The surface that the binder covered was formed by short helices and their connecting loops, where hydrophobic side chains lay among polar residues and exposed backbone groups. It belonged to an Spx/MgsR family RNA polymerase-binding regulatory protein from Lactococcus. All complexes described here were modelled, and the outcomes are predictions drawn from them, not measurements.

Target sequence: MINIYYNTKNHGFYRTIEWLEYHQISYDLKPILQLTREDFLKILSLTDNGFEDLFSLKKVHKQAFDIYTMNQLIDYILENPKMLKAPIAFNEKHLLIGYDAGEIRVFLSRNHRKEELKLTKSRINFENT

Starting minibinder, 63 residues: MTDEERKEELYKEIYKIMEELMDRLPLKMYSIFAEVFRLKRNSDEHSVEDFEEMLEKLKEMAQ

Backbone model:
């Protein structure tokens, strides 16, 4: 099950949905205005670089970095969730923001491809010893 | 107690202090929270000692 938050039904949104449907992957779809704190914290935990993966830091005045806490920024985002890049697709382990044909494959078979490659290499090594 | 059980116990304490710090530290310090999330996400690649070091680091920041 992939959770998807969208703002507008833009090009990235339709490409994401088309890809998931082609691969027969289940998804749950919600407007970004329905973003919960629980889901946002989950999304944030899956980023590589924190908030800067999720929106343009130009939208936050530079002096605010010295004054506001992390929770205050989270509160501001939850009151103004349209500031976030969208669509945001995630599950328990993976996050994708916007559409990228290469990166979206993390939802399909990253474990499968990775496991297949590891098993092939391991079988060859063990059988030759 | 296994290393995985010990790491989970330590993470509960780490997370508790992290929640407090999310109300106190300025936003420019957000990188420490990313470090905590990465530690948990990559727990298999980290020792109990790594979790103990993170806990101590957060305790010092909370003083």
């Amino acid at each position: 099950m992939i959770n998807i938050y969208y703002n507008t039904k833009n090009h990235g949104f339709y490409r994401t949905i088309e890809w998931l449907e082609y691969h027969q992957i289940s998804y749950d779809l919600k407007p970004i205005l329905q973003l919960t704190r629980e889901d946002f914290l989950k999304i944030l935990s899956l980023t590589d670089n924190g908030f800067e993966d999720l929106f343009s830091l130009k939208k936050v005045h530079k002096q605010a970095f010295d004054i506001y806490t992390m929770n205050q920024l989270i509160d501001y985002i939850l009151e103004n969730p349209k500031m976030l890049k969208a669509p945001i697709a995630f599950n328990e382990k993976h996050l994708l923001i916007g559409y990228d044909a290469g990166e979206i494959r993390v939802f399909l078979s990253r474990n499968h491809r990775k496991e297949e490659l590891k098993l092939t290499k391991s079988r060859i090594n063990f059988e030759n010893t | 107690m296994t290393d995985e059980e010990r790491k989970e116990e330590l993470y509960k304490e780490i997370y508790k202090i992290m929640e407090e710090l999310m109300d106190r530290l300025p936003l420019k310090m957000y990188s420490i929270f990313a470090e905590v999330f990465r530690l948990k996400r990559n727990s298999d690649e980290h020792s109990v000692e790594d979790f103990e070091e993170m806990l101590e680091k957060l305790k010092e920041m909370a003083q």

On binder helix 1, M22 rested against target M70 and N71, and D23 hydrogen-bonded to that asparagine. In the following loop, L27 lay against target F51, F65 and L73, while K28 paired with target D66. Helix 2 brought Y30, F33 and F37 against target F51, M70 and S45, respectively. Each trial edited the best design so far, called the parent.

## Trial 1: K28G

The loop edit K28G was predicted to be harmless, but brought no gain and was not kept. Glycine gave up the salt bridge to target D66 and the packing against target F65, yet retained the backbone hydrogen bond to F65. The lysine side chain therefore seemed dispensable.

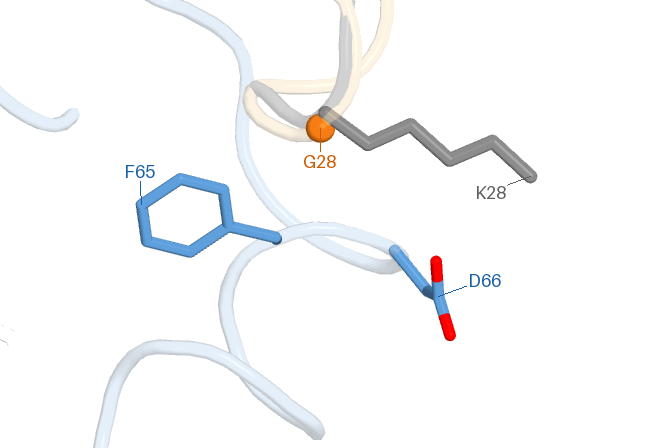
K28G beside target F65 and D66, with the old side chain in gray, the new in orange and target residues in blue. Here and below, any dashes link polar atoms that lie close in one sampled model; the text goes by what most predictions agree on, which may be fewer bonds.

## Trial 2: M22L, L27M, Y30T, F33M

With M22L in helix 1, L27M in the loop, and Y30T and F33M in helix 2, the modelled interface deteriorated. All the original residues had touched the hydrophobic patch around target F51 and M70. Reshaping them together may have spoiled the fit, but the variant could not be placed reliably, and no single edit could be blamed.

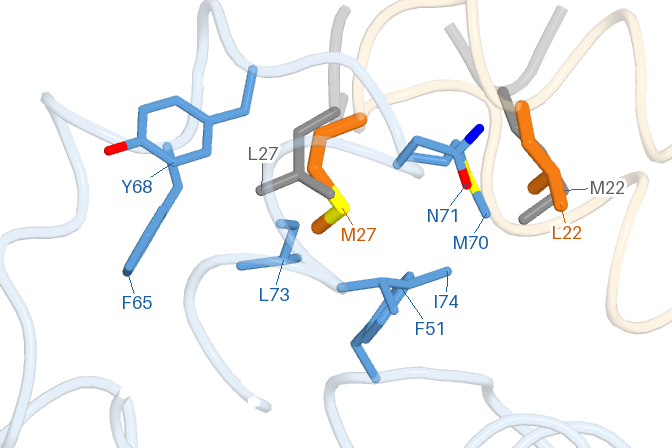
L27M and M22L with target F51, F65, M70, N71 and their neighbours.

## Trial 3: D23I, R24Y, Y30F, F33W

A variant combining D23I and R24Y in helix 1 with Y30F and F33W in helix 2 was predicted to bind more weakly. Isoleucine could not reproduce the aspartate's hydrogen bond to target N71, and tryptophan may have crowded target M70. Without a dependable pose, these explanations remained conjecture.

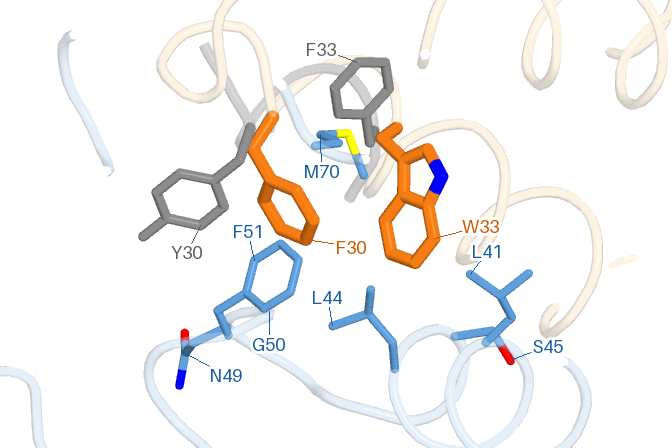
Y30F and F33W near target L44, S45, F51 and M70.

## Trial 4: A34M

A34M, in helix 2, was expected to enhance affinity greatly, and the variant became the parent. Alanine had made no consistent contact, whereas methionine reached target L44 and G50. Binder L27 also gained packing against target T69 and M70. The long, flexible nonpolar side chain probably filled vacant space and helped to seat the binder.

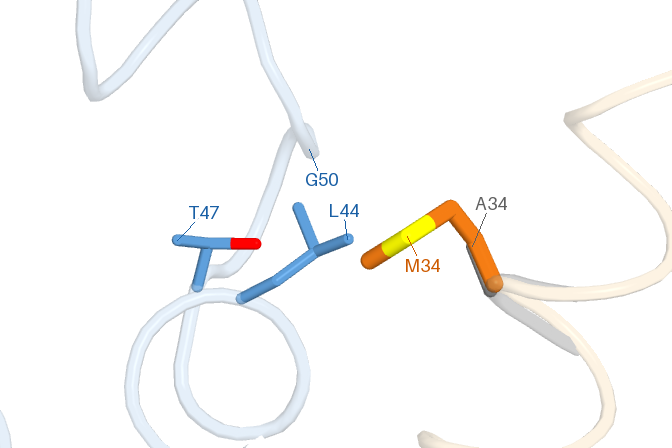
A34M with target L44, T47 and G50.

## Trial 5: D23N, K28Y, R38S, R41K

Together, D23N, K28Y and the helix 2 edits R38S and R41K were predicted to be harmful. Binder R38 had hydrogen-bonded to the backbone of target D48, and R41 to that of target L46 and T47; neither replacement did so. Tyrosine lost the salt bridge to target D66, while asparagine still bonded to target N71. The accumulated polar losses were a plausible cause.

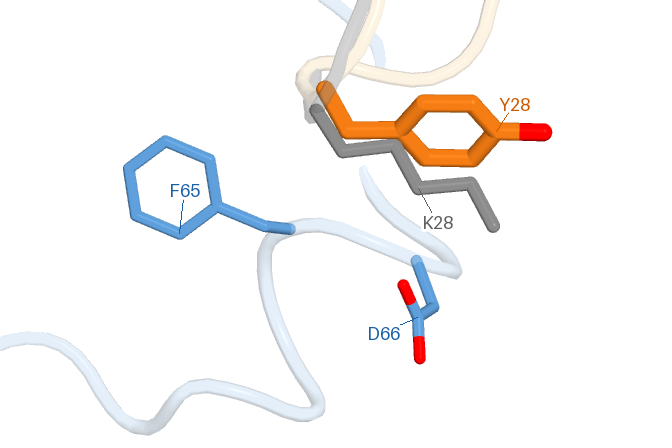
K28Y next to target F65 and D66.

## Trial 6: L25M

The modelled interface deteriorated with the loop edit L25M. Both side chains only grazed target Y68, T69 and M70, and binder Y30 gained a contact with target G50, so the contacts did not explain the decline.

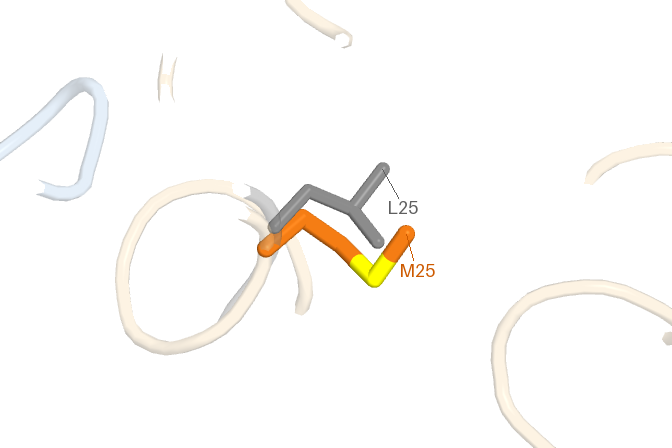
L25M, with no target residue near enough to be drawn.

## Trial 7: D23E

D23E left predicted affinity about the same, and the parent stood. The longer acid still hydrogen-bonded to target N71, and binder M22 lost its packing against that residue at no evident cost.

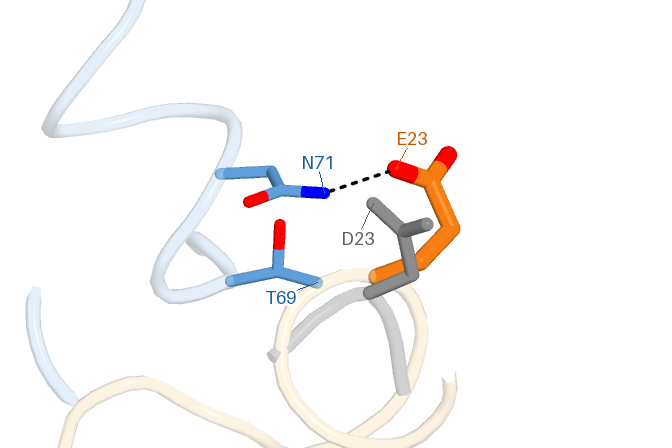
D23E alongside target T69 and N71.

## Trial 8: K28F

K28F was predicted to be harmless and was not adopted. Phenylalanine kept the packing and backbone hydrogen bond with target F65 but lost the salt bridge to target D66. As with glycine, the positive charge appeared unnecessary.

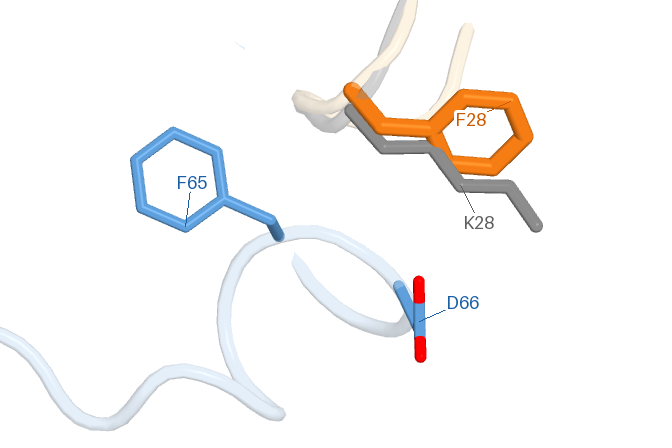
K28F with target F65 and D66.

## Trial 9: R41V

The modelled interface was essentially as good after R41V, so the parent was retained. The arginine's bonds to the backbone of target L46 and T47 disappeared. New hydrogen bonds, from the valine backbone to target K93 and from binder R38 to the backbone of target T47, may have compensated.

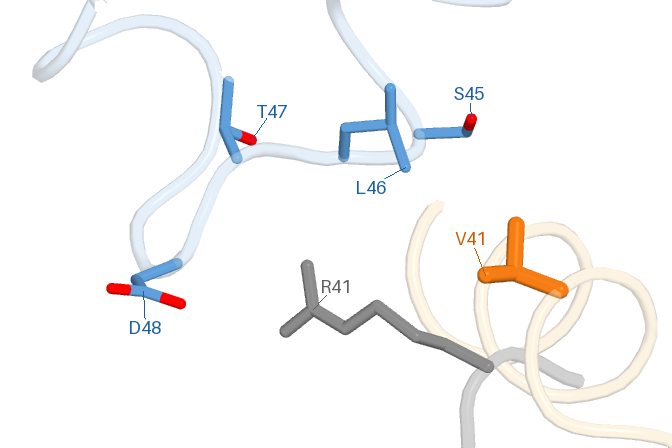
R41V near target S45, L46, T47 and D48.

## Trial 10: D23L, P26Y, L27W, M34Q

The combination of D23L, P26Y, L27W and M34Q was expected to reduce affinity sharply. No trustworthy pose emerged. Tryptophan may have been too bulky for the leucine's place among target F65, M70 and L73, and glutamine too polar to replace methionine against target L44. The loop also lost its rigid proline, but these effects could not be separated.

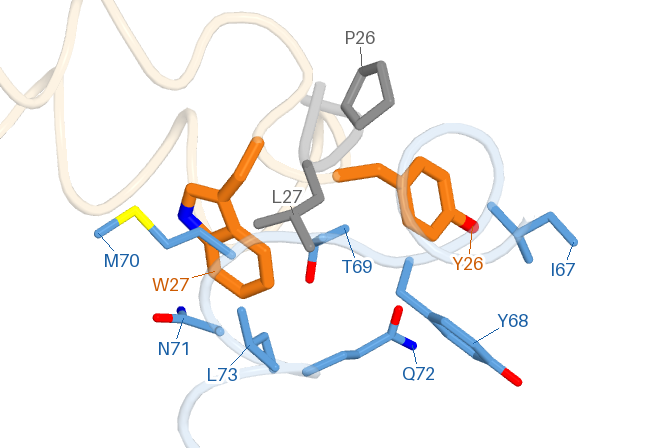
L27W and P26Y, with the variant laid onto the parent's pose, beside target residues I67 to L73.

## Trial 11: D23N

Alone, D23N made no appreciable difference to predicted binding and was not carried forward. The neutral amide preserved the hydrogen bond to target N71, suggesting that this contact needed no charge and that the decline in trial 5 involved the other edits.

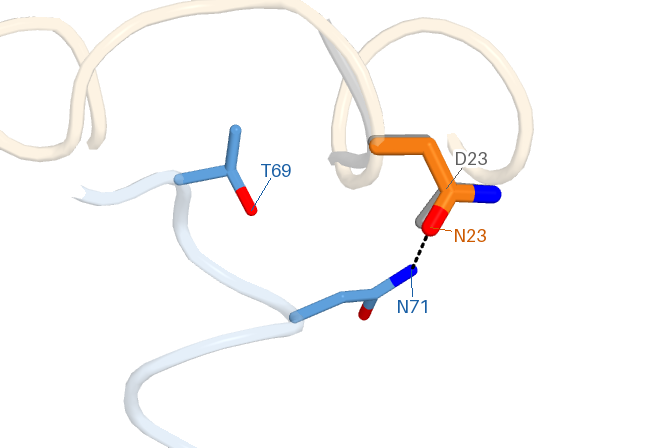
D23N with target T69 and N71.

## Trial 12: M22F

With M22F in helix 1, the design was predicted to bind more tightly and became the parent. The ring kept the contacts with target M70 and N71 and extended to target L41, while the backbone added hydrogen bonds to target T69 and M70. Binder Y30 also reached target F65. A broad, rigid side chain apparently filled this site better than methionine.

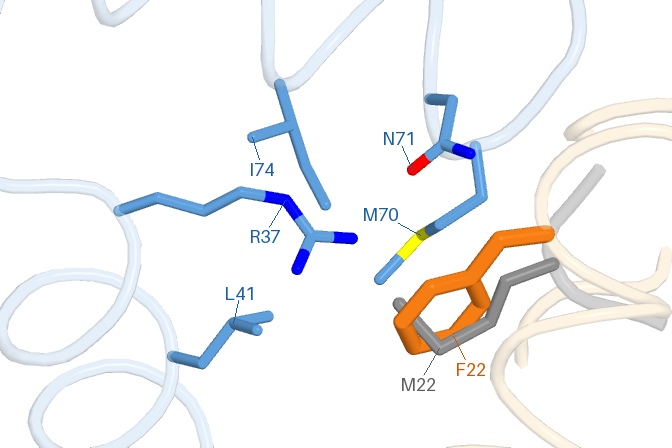
M22F among target R37, L41, M70, N71 and I74.

## Trial 13: E60A

E60A, in helix 3, was predicted to be harmless, leaving the parent unchanged. Neither residue made a lasting contact with the target, consistent with a position outside the interface.

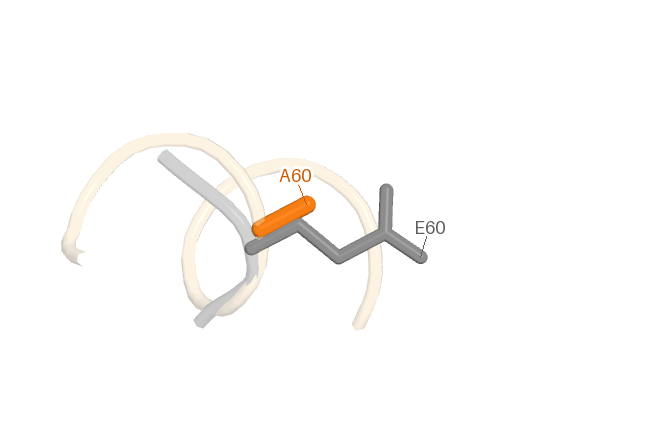
E60A, with no target residue close enough to show.

## Trial 14: L27R, K28E, F33V, F37Y

When L27R and K28E in the loop were joined by F33V and F37Y in helix 2, the modelled interface improved, and all four edits passed into the parent. Binder R27 still lay against target F65 and L73, bonded to the F65 backbone, and took over the salt bridge to target D66, which binder E28 only brushed. Arginine plausibly suited this site because it combines a nonpolar stem with a charged tip.

In helix 2, V33 met target L44 and S45 instead of M70, and Y37 lay along target L41, K42 and S45. Binder F22 reached target I74, and binder L25 formed a backbone bond with target M70, although F22 and Y30 each lost some earlier contacts. No edit could be credited alone.

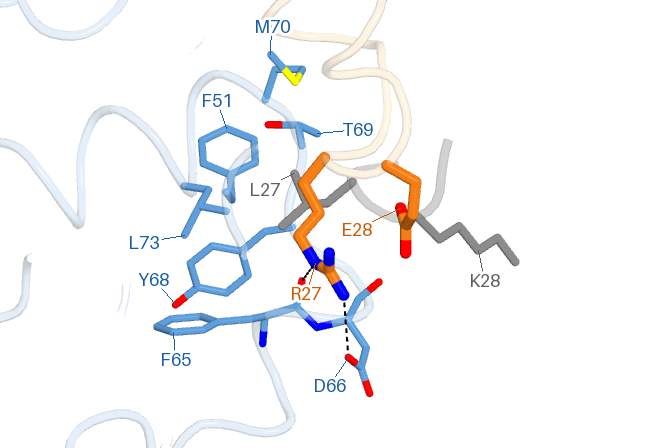
L27R and K28E near target F65, D66, Y68 and L73.

## Trial 15: L25M

Repeated on the new parent, L25M was predicted to be harmful. Methionine kept the backbone bond to target M70 and even added packing against it. The contacts again gave no explanation, though leucine may have supported the loop's shape better.

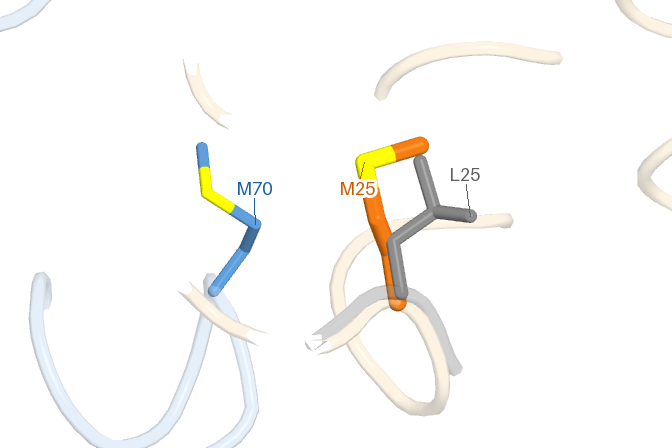
L25M beside target M70.

## Trial 16: R27V

The R27V variant was predicted to bind far more weakly. Valine still touched target F65 and L73 but lost the salt bridge to target D66 and the bond to the F65 backbone. Binder E28 now sat close to the like-charged D66, and binder E19 lost its salt bridge to target R37. The arginine probably mattered in part because it offset the neighbouring acids.

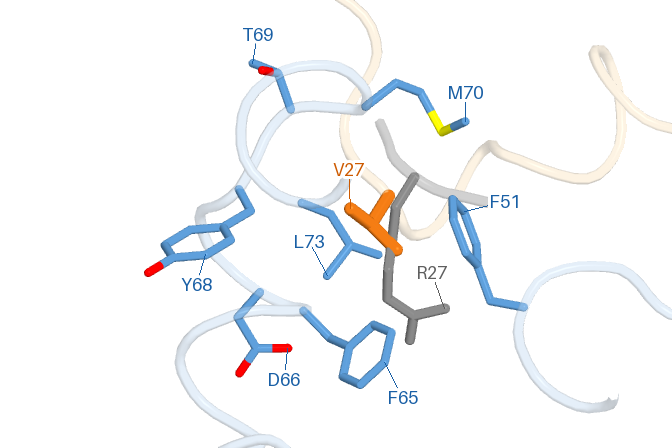
R27V among target F51, F65, D66, Y68 and L73.

## Trial 17: Y30E

Y30E caused the modelled interface to deteriorate markedly. Tyrosine had spanned target N49, G50, F51 and M70 and hydrogen-bonded to the N49 backbone; glutamate touched only F51. Binder V33 also lost its packing. Removing a broad ring and placing a charge against a nonpolar patch were both likely to be costly.

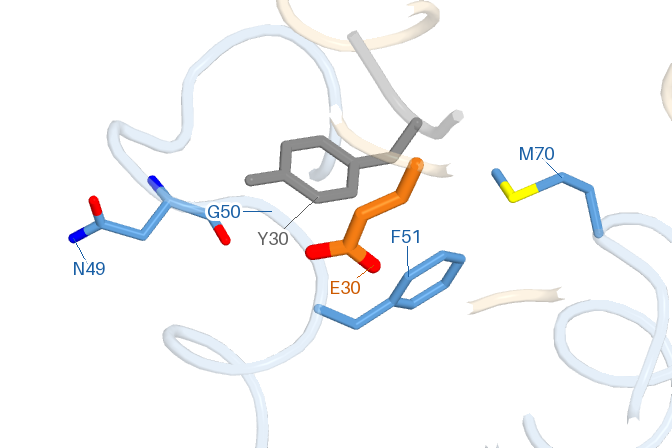
Y30E with target N49, G50, F51 and M70.

## Trial 18: R27L, S31P, V33T, Y37F

R27L, S31P, V33T and Y37F were together expected to reduce affinity greatly. Unlike the original leucine, L27 found no stable contact, T33 merely skimmed target M70, and F37 exchanged target L41 and K42 for L44. The backbone bond with target M70 passed from binder L25 to R24, suggesting that the loop had slipped. Proline may have disturbed helix 2, but its effect could not be separated from the loss of arginine or the other edits.

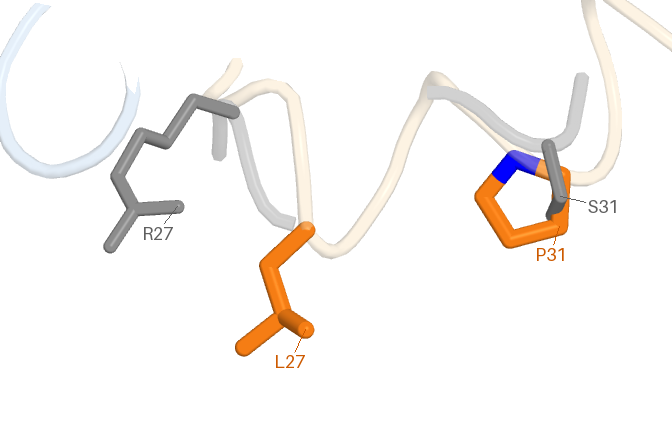
R27L and S31P, with the parent laid onto the new pose and no target residue near enough to be drawn.

## The resulting design

The best design came from trial 14 and was predicted to bind far more tightly than the start. It carried M22F, L27R, K28E, F33V, A34M and F37Y.

Final sequence: MTDEERKEELYKEIYKIMEELFDRLPREMYSIVMEVYRLKRNSDEHSVEDFEEMLEKLKEMAQ

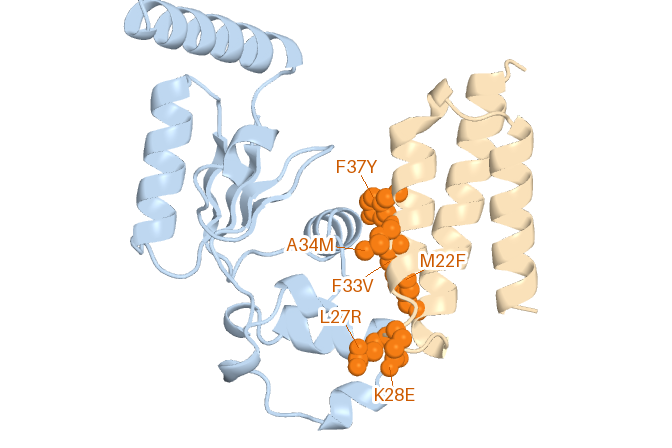
The whole final complex, with the target in pale blue, the binder in pale orange and side chains that differ from the start as orange spheres.

The predictions favored methionine at binder position 34, which finally lay against target S45 and T47, and phenylalanine at 22, against target L41, M70 and I74; each helped as a single edit. They also favored tyrosine at 30, across target N49 to F51, and, at least alongside E28, arginine at 27 to cover target F65 while pairing with D66. Valine at 33 and tyrosine at 37 covered the target helix around S45, though they were supported only as part of a group.

Binder position 23 accepted several hydrogen-bonding side chains, and 28, 41 and 60 tolerated the single edits tried. The changes to avoid, according to the predictions, were methionine at 25, glutamate at 30, a small nonpolar replacement for R27 that left E28 facing target D66, and most of the combinations that reshaped several contact residues at once.